Researcher: The site combines beta strands with neighbouring loops, mixing exposed hydrocarbon with polar side chains and backbone groups. How does a binder cover the greasy parts without leaving the polar ones short of partners? Our target is a DUF2218 domain-containing protein from Halopseudomonas, possibly one domain of it, and the binder is a nanobody.

Target: MPQSNATVQTLHGSAYISRLCKHWSHRFDVTLTADEGRIDFGDSKHCVLQALPDGISMEIHAPDQESLESLERVVVDHLLRMAKHDKPSDAVWTRR

Starting nanobody: EVQLVESGGGLVQPGGSLRLSCAASGSTFSTSTMAWYRQAPGKGRELVAGILPDGRTNYADSVKGRFTISRDNAKNTLYLQMNSLRPEDTAVYYCAFIEYPGNRFDFRLYWGQGTLVTVSS

Here is the predicted structure of the unmutated complex.
Amino acid sequence: MPQSNATVQTLHGSAYISRLCKHWSHRFDVTLTADEGRIDFGDSKHCVLQALPDGISMEIHAPDQESLESLERVVVDHLLRMAKHDKPSDAVWTRR
Amino acid sequence: EVQLVESGGGLVQPGGSLRLSCAASGSTFSTSTMAWYRQAPGKGRELVAGILPDGRTNYADSVKGRFTISRDNAKNTLYLQMNSLRPEDTAVYYCAFIEYPGNRFDFRLYWGQGTLVTVSS
């Protein structure tokens, strides 16, 4: 299954993950701990976000390359909405 | 080759204080992001606090205002001052550093053996 990984720099990782997971819990199956969020989008698509001391680690799974690239954009766009005034660094995705 | 040794854990009553120390050996302490993680019984390990080489800090929401992370680069020592302790702070506390081998998406956390903190009446 296609997989993509990225890390962004921010001091607010846990807060952004929590906000994003709460936002998406109305639409998707979401599991949230203190520093990790998993969102199951259905159709063999999911994302795992993990808070780091200096950022957020993101891992995305999708059934094909097109779906993977689409999900990358969706996740980053929504993460940026959670960040209001202190935006994370740009994400650089590495696909596998 | 970094070795991390935590100390300062123990039994304390709710509302009490403890100061954890982490002695680091190796060449890169002053240039590394350091952190404290904890693992409560039956739960996964979670980030408690982090401190960057430039001194900026972050904290889990559950400990903000009660815990303070600090570092002394001259002594290669990381600290966690824990005040107003609660029973839910009971956990093994781990000192950690983060490494990015090759690129930013691939990270590794290294941590020591841990020190037990028990908060109980």

Modeller: Every structure here is computed, and every statement about binding is inferred from those predictions, with nothing measured. Numbering runs sequentially along each chain, not by an antibody scheme. Each trial edits the nanobody and is compared with the current lead, initially the starting design.

Researcher: What does p.Thr33Ile/p.Ile98Asp do, in CDR1 and CDR3?

Modeller: It ranks far lower. In the lead, binder Thr33 rests against target Pro53 and binder Ile98 against target Leu52, but the variant has no reliable pose. Putting a carboxylate beside leucine is a plausible cost, though the paired edits cannot be separated.

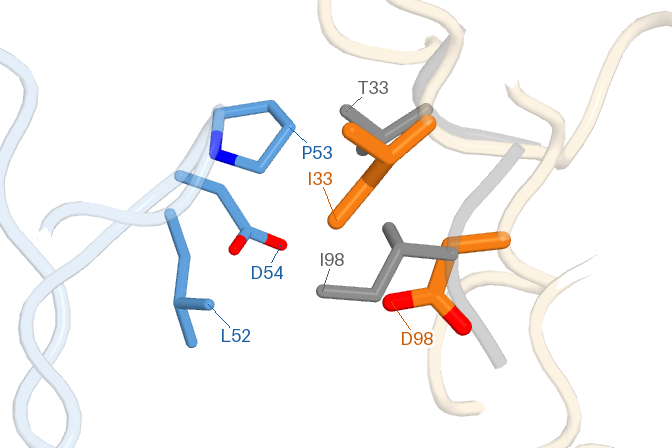
Edits p.Thr33Ile/p.Ile98Asp laid onto the lead's pose near target Leu52, Pro53 and Asp54, with old side chains gray, new ones orange and target residues blue. Dashes in these pictures mark polar contacts in a single prediction; some don't hold up in repeat predictions, and the text doesn't count them.

Researcher: And p.Pro53Ser, in CDR2?

Modeller: Predicted binding is weaker, and the placement becomes uncertain. The binder's Pro53 has no consistent contact with the target, so contacts do not explain this. Proline restricts the backbone and may hold the loop in a useful shape.

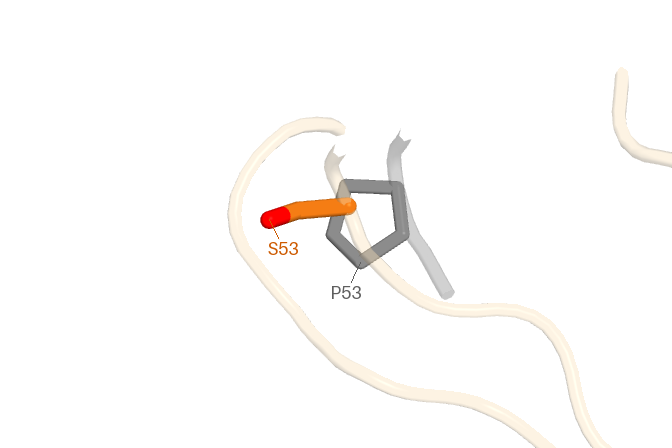
Edit p.Pro53Ser, with no target residue near enough to draw.

Researcher: What about p.Phe105Asn, in CDR3?

Modeller: It ranks higher and becomes the current lead. Binder Phe105 lies against target Ala6 and Thr94. Asparagine touches target Asn5 and Ala6, hydrogen-bonds to Thr94 and to the backbone of Asn5, Thr7 and Val92, and bonds to Asn5 through its own backbone. An amide both donates and accepts hydrogen bonds, which probably suits these exposed polar groups.

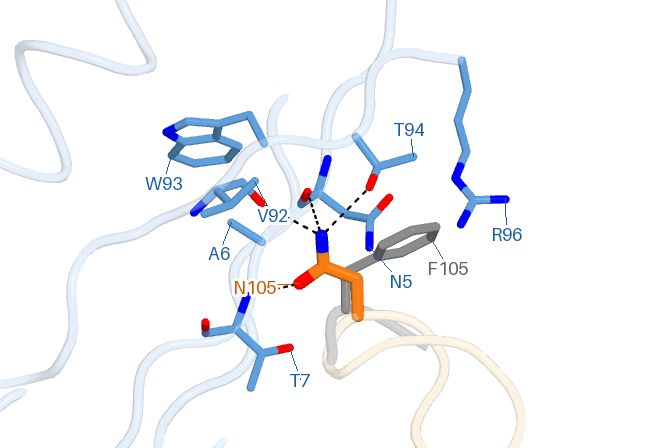
Edit p.Phe105Asn among target Asn5, Ala6, Thr7, Val92 and Thr94.

Researcher: How does p.Ala35Arg/p.Arg56Trp fare, in CDR1 and CDR2?

Modeller: The pair is expected to reduce affinity greatly. Binder Ala35 sits against target Pro53, and binder Arg56 against target Leu11; after the edits, no dependable pose emerges. Arginine may not fit where a methyl group does, but tryptophan could be responsible too.

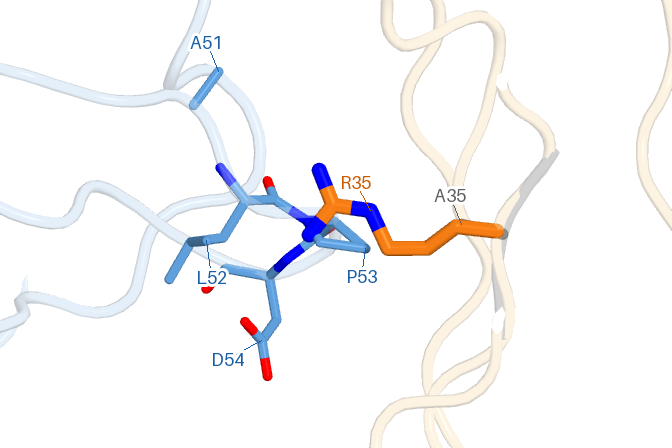
Edit p.Ala35Arg laid onto the lead's pose near target Ala51, Leu52, Pro53 and Asp54.

Researcher: What happens with p.Leu52Glu, in CDR2?

Modeller: Predicted binding is much weaker. The binder's Leu52 contacts target Leu11 and Asp54, whereas the glutamate variant cannot be placed with confidence. A negative charge would sit between hydrocarbon and another carboxylate, likely paying both for lost water and for repulsion.

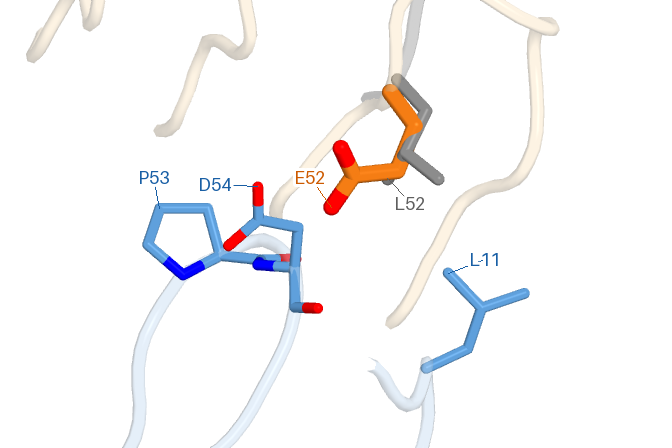
Edit p.Leu52Glu laid onto the lead's pose near target Leu11, Pro53 and Asp54.

Researcher: And p.Arg56Tyr, in the same loop?

Modeller: By the model, it is far less likely to bind. Tyrosine still touches target Leu11, as arginine does, while binder Asn105 loses its backbone hydrogen bond to target Asn5. Those changes hardly explain so large a drop. Arginine's flexibility or charge may matter.

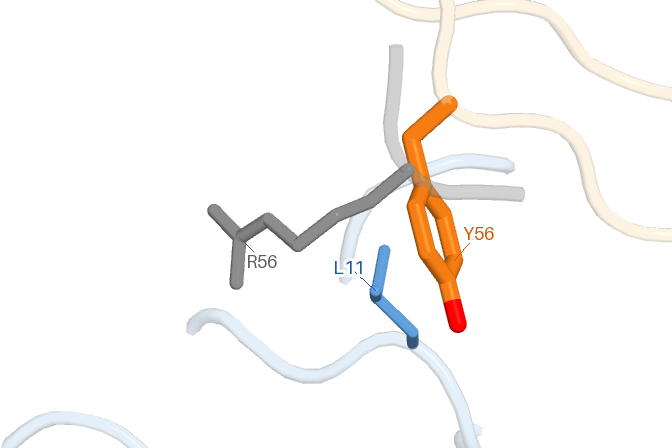
Edit p.Arg56Tyr beside target Leu11.

Researcher: What comes of p.Tyr100Arg/p.Phe107Gln, both in CDR3?

Modeller: This ranks lower. Binder Arg100 replaces tyrosine's hydrogen bond to target Asp54 with a salt bridge, and binder Gln107 keeps the contact with target Leu52 but not Ser57. Elsewhere, binder Arg104 gains a hydrogen bond to the backbone of target Asp90, but binder Ile98 leaves target Leu52 and binder Asn105 loses its hydrogen bonds to target Asn5. The new polar contacts apparently cannot offset the losses.

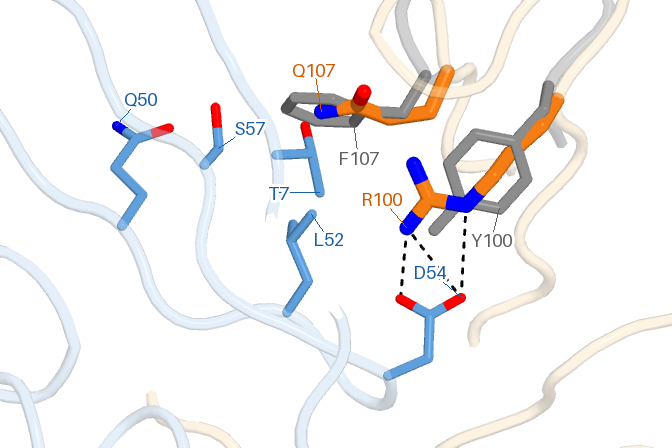
Edits p.Tyr100Arg/p.Phe107Gln near target Leu52, Asp54 and Ser57.

Researcher: What about p.Arg104Ser, also in CDR3?

Modeller: Predicted binding is essentially unchanged, so the lead stays. Arginine's contact with target Gln9 goes, and serine makes a backbone hydrogen bond to target Thr7. Binder Asn105 shifts its own backbone bond from target Asn5 to Thr7. Main-chain bonding needs no long side chain, which may explain the tolerance.

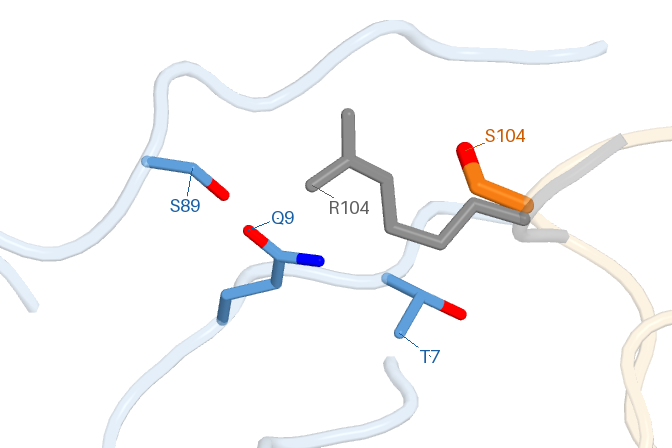
Edit p.Arg104Ser near target Thr7, Gln9 and Ser89.

Researcher: And p.Thr57Met, in CDR2?

Modeller: It ranks about level and is not carried forward. Threonine and methionine both only graze target Leu11, so the extra hydrocarbon seems to find little to cover.

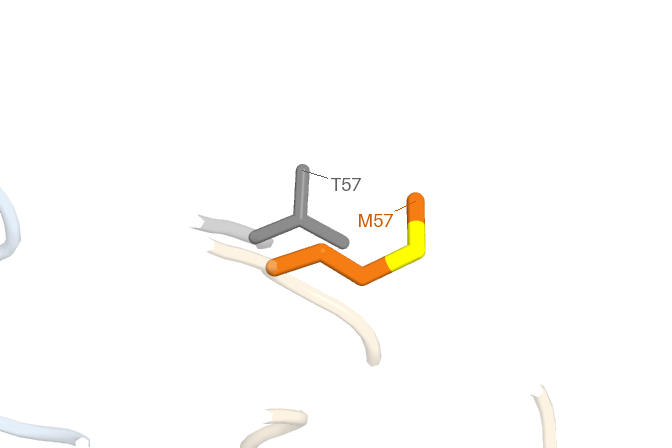
Edit p.Thr57Met, with no target residue close enough to be shown.

Researcher: What does p.Asn105Leu do?

Modeller: It is expected to reduce affinity. Leucine lies against target Asn5, Ala6 and Thr94 but makes none of asparagine's hydrogen bonds. Since the two are similar in size, the lost bonding is the likely cost.

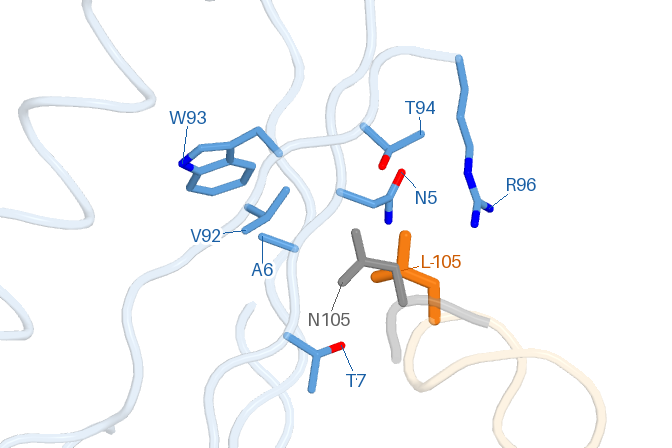
Edit p.Asn105Leu among target Asn5, Ala6, Thr7, Val92 and Thr94.

Researcher: How about p.Leu52Phe?

Modeller: By the model, it is about as likely to bind, and the lead keeps leucine. The ring touches target Gln9 and Thr10 as well as Leu11 and Asp54, but the nanobody adopts a different pose. The broader contact is therefore no simple addition to the old interface.

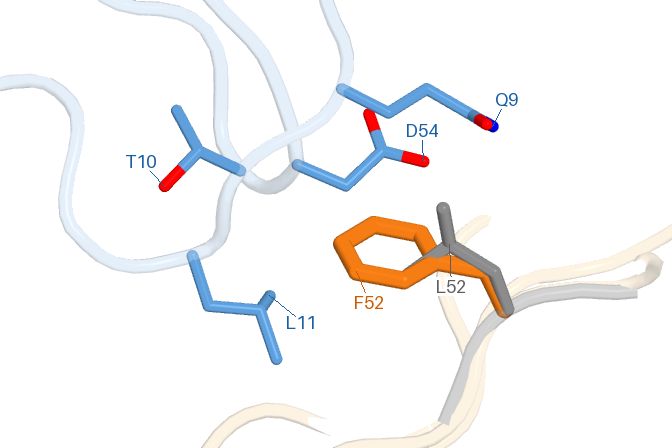
Edit p.Leu52Phe near target Gln9, Thr10, Leu11 and Asp54, with the old binder laid onto the new pose.

Researcher: What is the result of p.Asn105Lys/p.Phe107Met?

Modeller: It ranks far lower, with no trustworthy pose. Lysine cannot reproduce the donor and acceptor pattern of binder Asn105, and methionine removes the ring that meets target Leu52 and Ser57. Either change could be at fault.

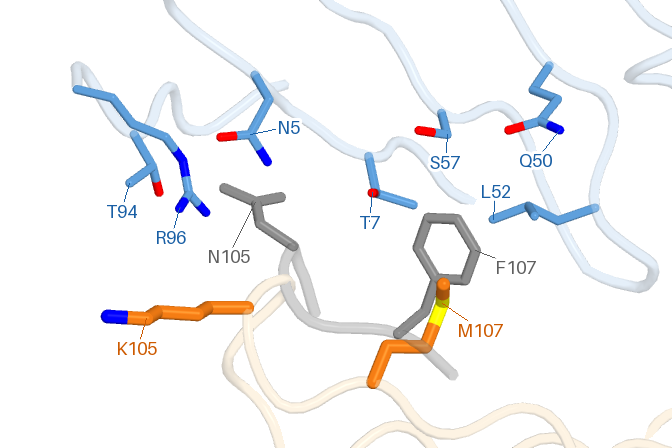
Edits p.Asn105Lys/p.Phe107Met laid onto the lead's pose near target Asn5, Thr7, Leu52, Ser57, Thr94 and Arg96.

Researcher: And p.Asn105Val/p.Phe107Tyr?

Modeller: Predicted binding is stronger, and both edits enter the current lead. Binder Val105 gives up the amide's hydrogen bonds, but fits against target Asn5, Ala6 and Thr94 and bonds through its backbone to Thr7. Binder Tyr107 keeps the ring contacts with target Leu52 and Ser57, while framework Glu46 loses touch with target Ala34. Valine favors an extended backbone, which may suit pairing with a strand better than leucine does. Tyrosine arrives with it, though, so neither can take the credit alone.

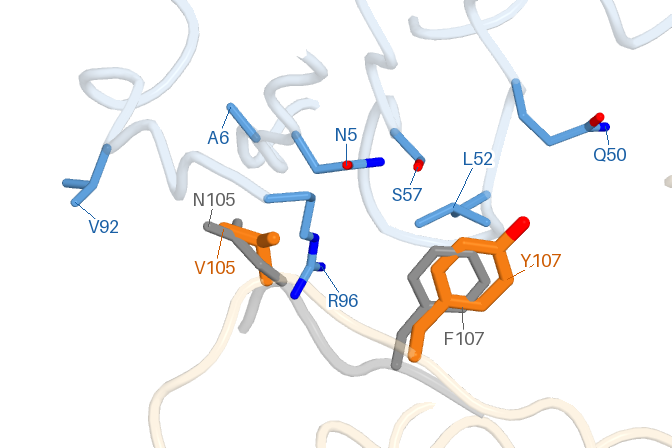
Edits p.Asn105Val/p.Phe107Tyr near target Asn5, Ala6, Leu52 and Ser57.

Researcher: What about p.Leu52Val?

Modeller: It is expected to enhance affinity, and valine joins the current lead. It only brushes target Leu11 and Asp54, which leucine contacts more fully, so added contact here cannot be the explanation. A compact, uncharged side chain may let the surrounding residues settle better.

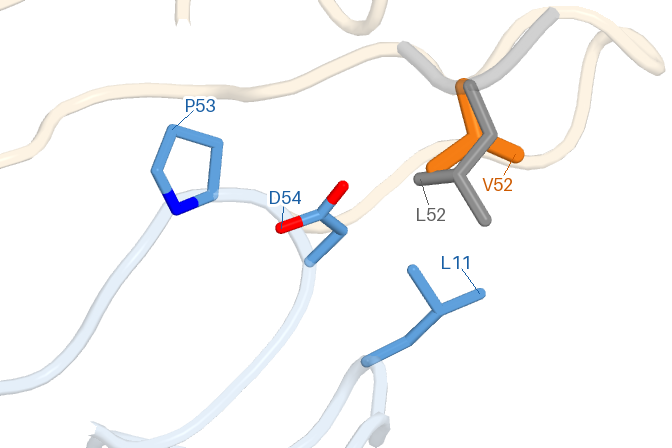
Edit p.Leu52Val near target Leu11, Pro53 and Asp54.

Researcher: How does p.Gly50Leu fare, in CDR2?

Modeller: The variant is much less likely to bind, by the model, and its placement is unresolved. Binder Gly50 lies just within reach of target Pro53. Having no side chain probably leaves room for that ring, which leucine would crowd.

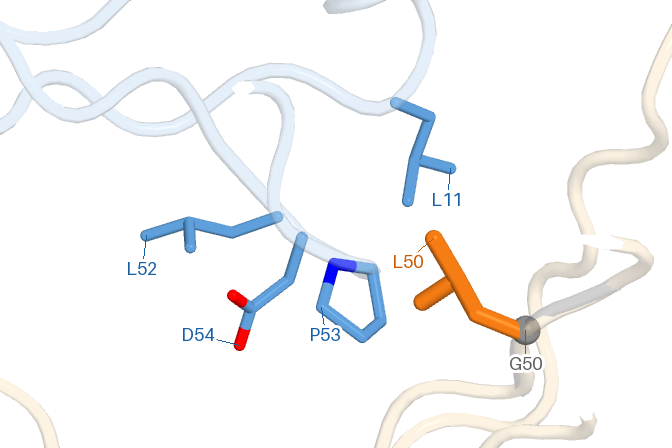
Edit p.Gly50Leu laid onto the lead's pose near target Leu11, Leu52, Pro53 and Asp54.

Researcher: And p.Gly50Ala/p.Tyr100Asp?

Modeller: Predicted binding falls sharply, and no pose is convincing. In the lead, binder Tyr100 covers target Leu52 and Asp54 and hydrogen-bonds to the latter. Aspartate would remove that cover and bring like charges together. Alanine may also crowd target Pro53, but this pair cannot show whether a methyl alone is too much.

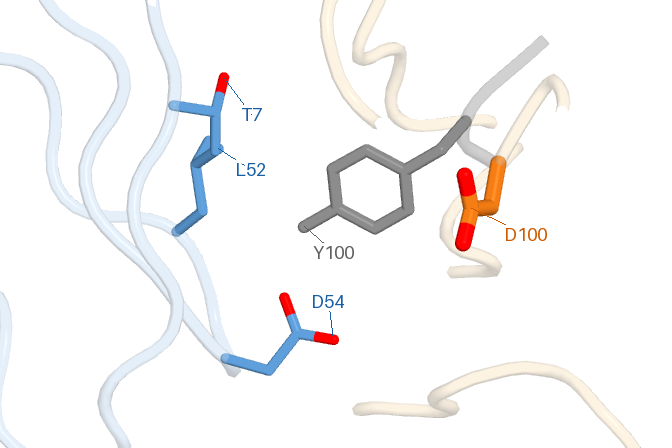
Edit p.Tyr100Asp near target Thr7, Leu52 and Asp54.

Researcher: What does p.Asn58Leu/p.Arg104Asn do, in CDR2 and CDR3?

Modeller: It ranks lower. Binder Asn58 touches target Leu11 and hydrogen-bonds to the backbone of target Pro53, whereas leucine merely rests against that proline. Binder Arg104 contacts target Gln9 and bonds through its backbone to Thr7, which asparagine only skims. Both positions lose hydrogen bonding, so both may contribute.

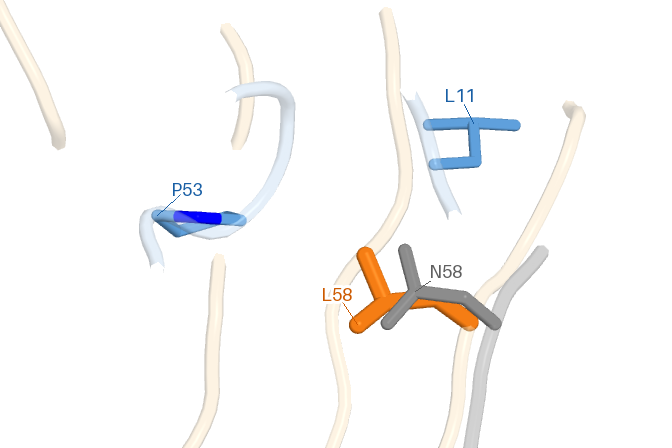
Edit p.Asn58Leu near target Leu11 and Pro53.

Researcher: What about p.Tyr100Asn/p.Tyr107Phe?

Modeller: A large reduction in affinity is expected, with no reliable pose. The lead's tyrosines both meet target Leu52, with binder Tyr100 also reaching target Asp54 and binder Tyr107 reaching target Ser57. Phenylalanine at 107 is compatible with a defined pose in earlier leads, so I suspect the shortening at 100, though this trial does not isolate it.

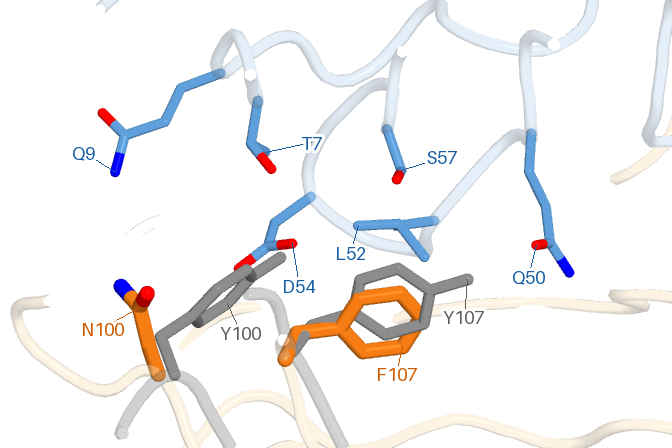
Edits p.Tyr100Asn/p.Tyr107Phe near target Leu52, Asp54 and Ser57.

Researcher: And p.Tyr100Leu?

Modeller: It ranks far lower. Leucine keeps no lasting target contact, giving up tyrosine's hold on target Leu52 and Asp54. Binder Ile98 shifts from target Leu52 to Pro53, binder Asn58 leaves target Leu11, and binder Arg104 loses its backbone bond to target Thr7. Hydrophobicity alone seems insufficient: tyrosine's reach, ring and hydroxyl may together steady the interface.

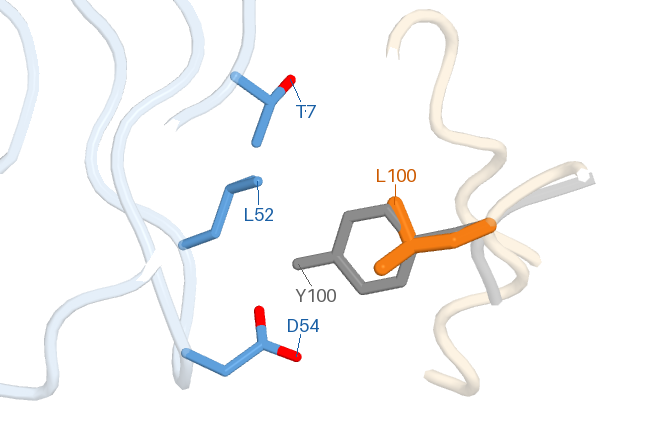
Edit p.Tyr100Leu near target Thr7, Leu52 and Asp54.

Researcher: Which design is best overall?

Modeller: The one carrying p.Leu52Val/p.Phe105Val/p.Phe107Tyr. It ranks far higher than the start, with moderate confidence in its predicted interface.

Final nanobody: EVQLVESGGGLVQPGGSLRLSCAASGSTFSTSTMAWYRQAPGKGRELVAGIVPDGRTNYADSVKGRFTISRDNAKNTLYLQMNSLRPEDTAVYYCAFIEYPGNRVDYRLYWGQGTLVTVSS

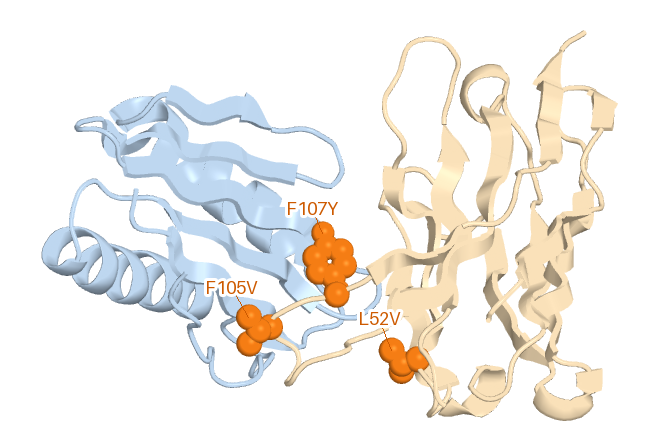
The final complex, with the target pale blue, the binder pale orange and side chains that differ from the start as orange spheres.

Researcher: So what does this target want from a binder?

Modeller: The predictions favor a close fit around the target's Leu52, Pro53 and Asp54. In the final model, binder Thr33, Ala35, Tyr37 and Leu47 surround that proline, Asn58 bonds to its backbone, and Gly50 appears to leave it room. Binder Ile98, Tyr100 and Tyr107 cover target Leu52, while binder Thr33 and Tyr100 hydrogen-bond to target Asp54. Tyrosine at 100 has the clearest support, since every variant replacing it ranks lower.

Along the target's strands, the predictions favor backbone bonding to Thr7 from binder positions 104 and 105, with a compact residue at 105: asparagine, or valine when paired with Tyr107. Binder Asp106 forms a salt bridge with target Arg96, and binder Leu47 a backbone bond to target Asp35, though no trial edits either. In CDR2, the favored choices are a small hydrophobic residue at 52, proline at 53 and arginine at 56, while serine at 104 and methionine at 57 are merely tolerated.

The predictions argue against bulk at binder position 50, an acid at 52, an aromatic ring at 56 and leucine at 100 or 105. From paired edits alone, they also caution against a large residue at 35 and acids at 98 or 100.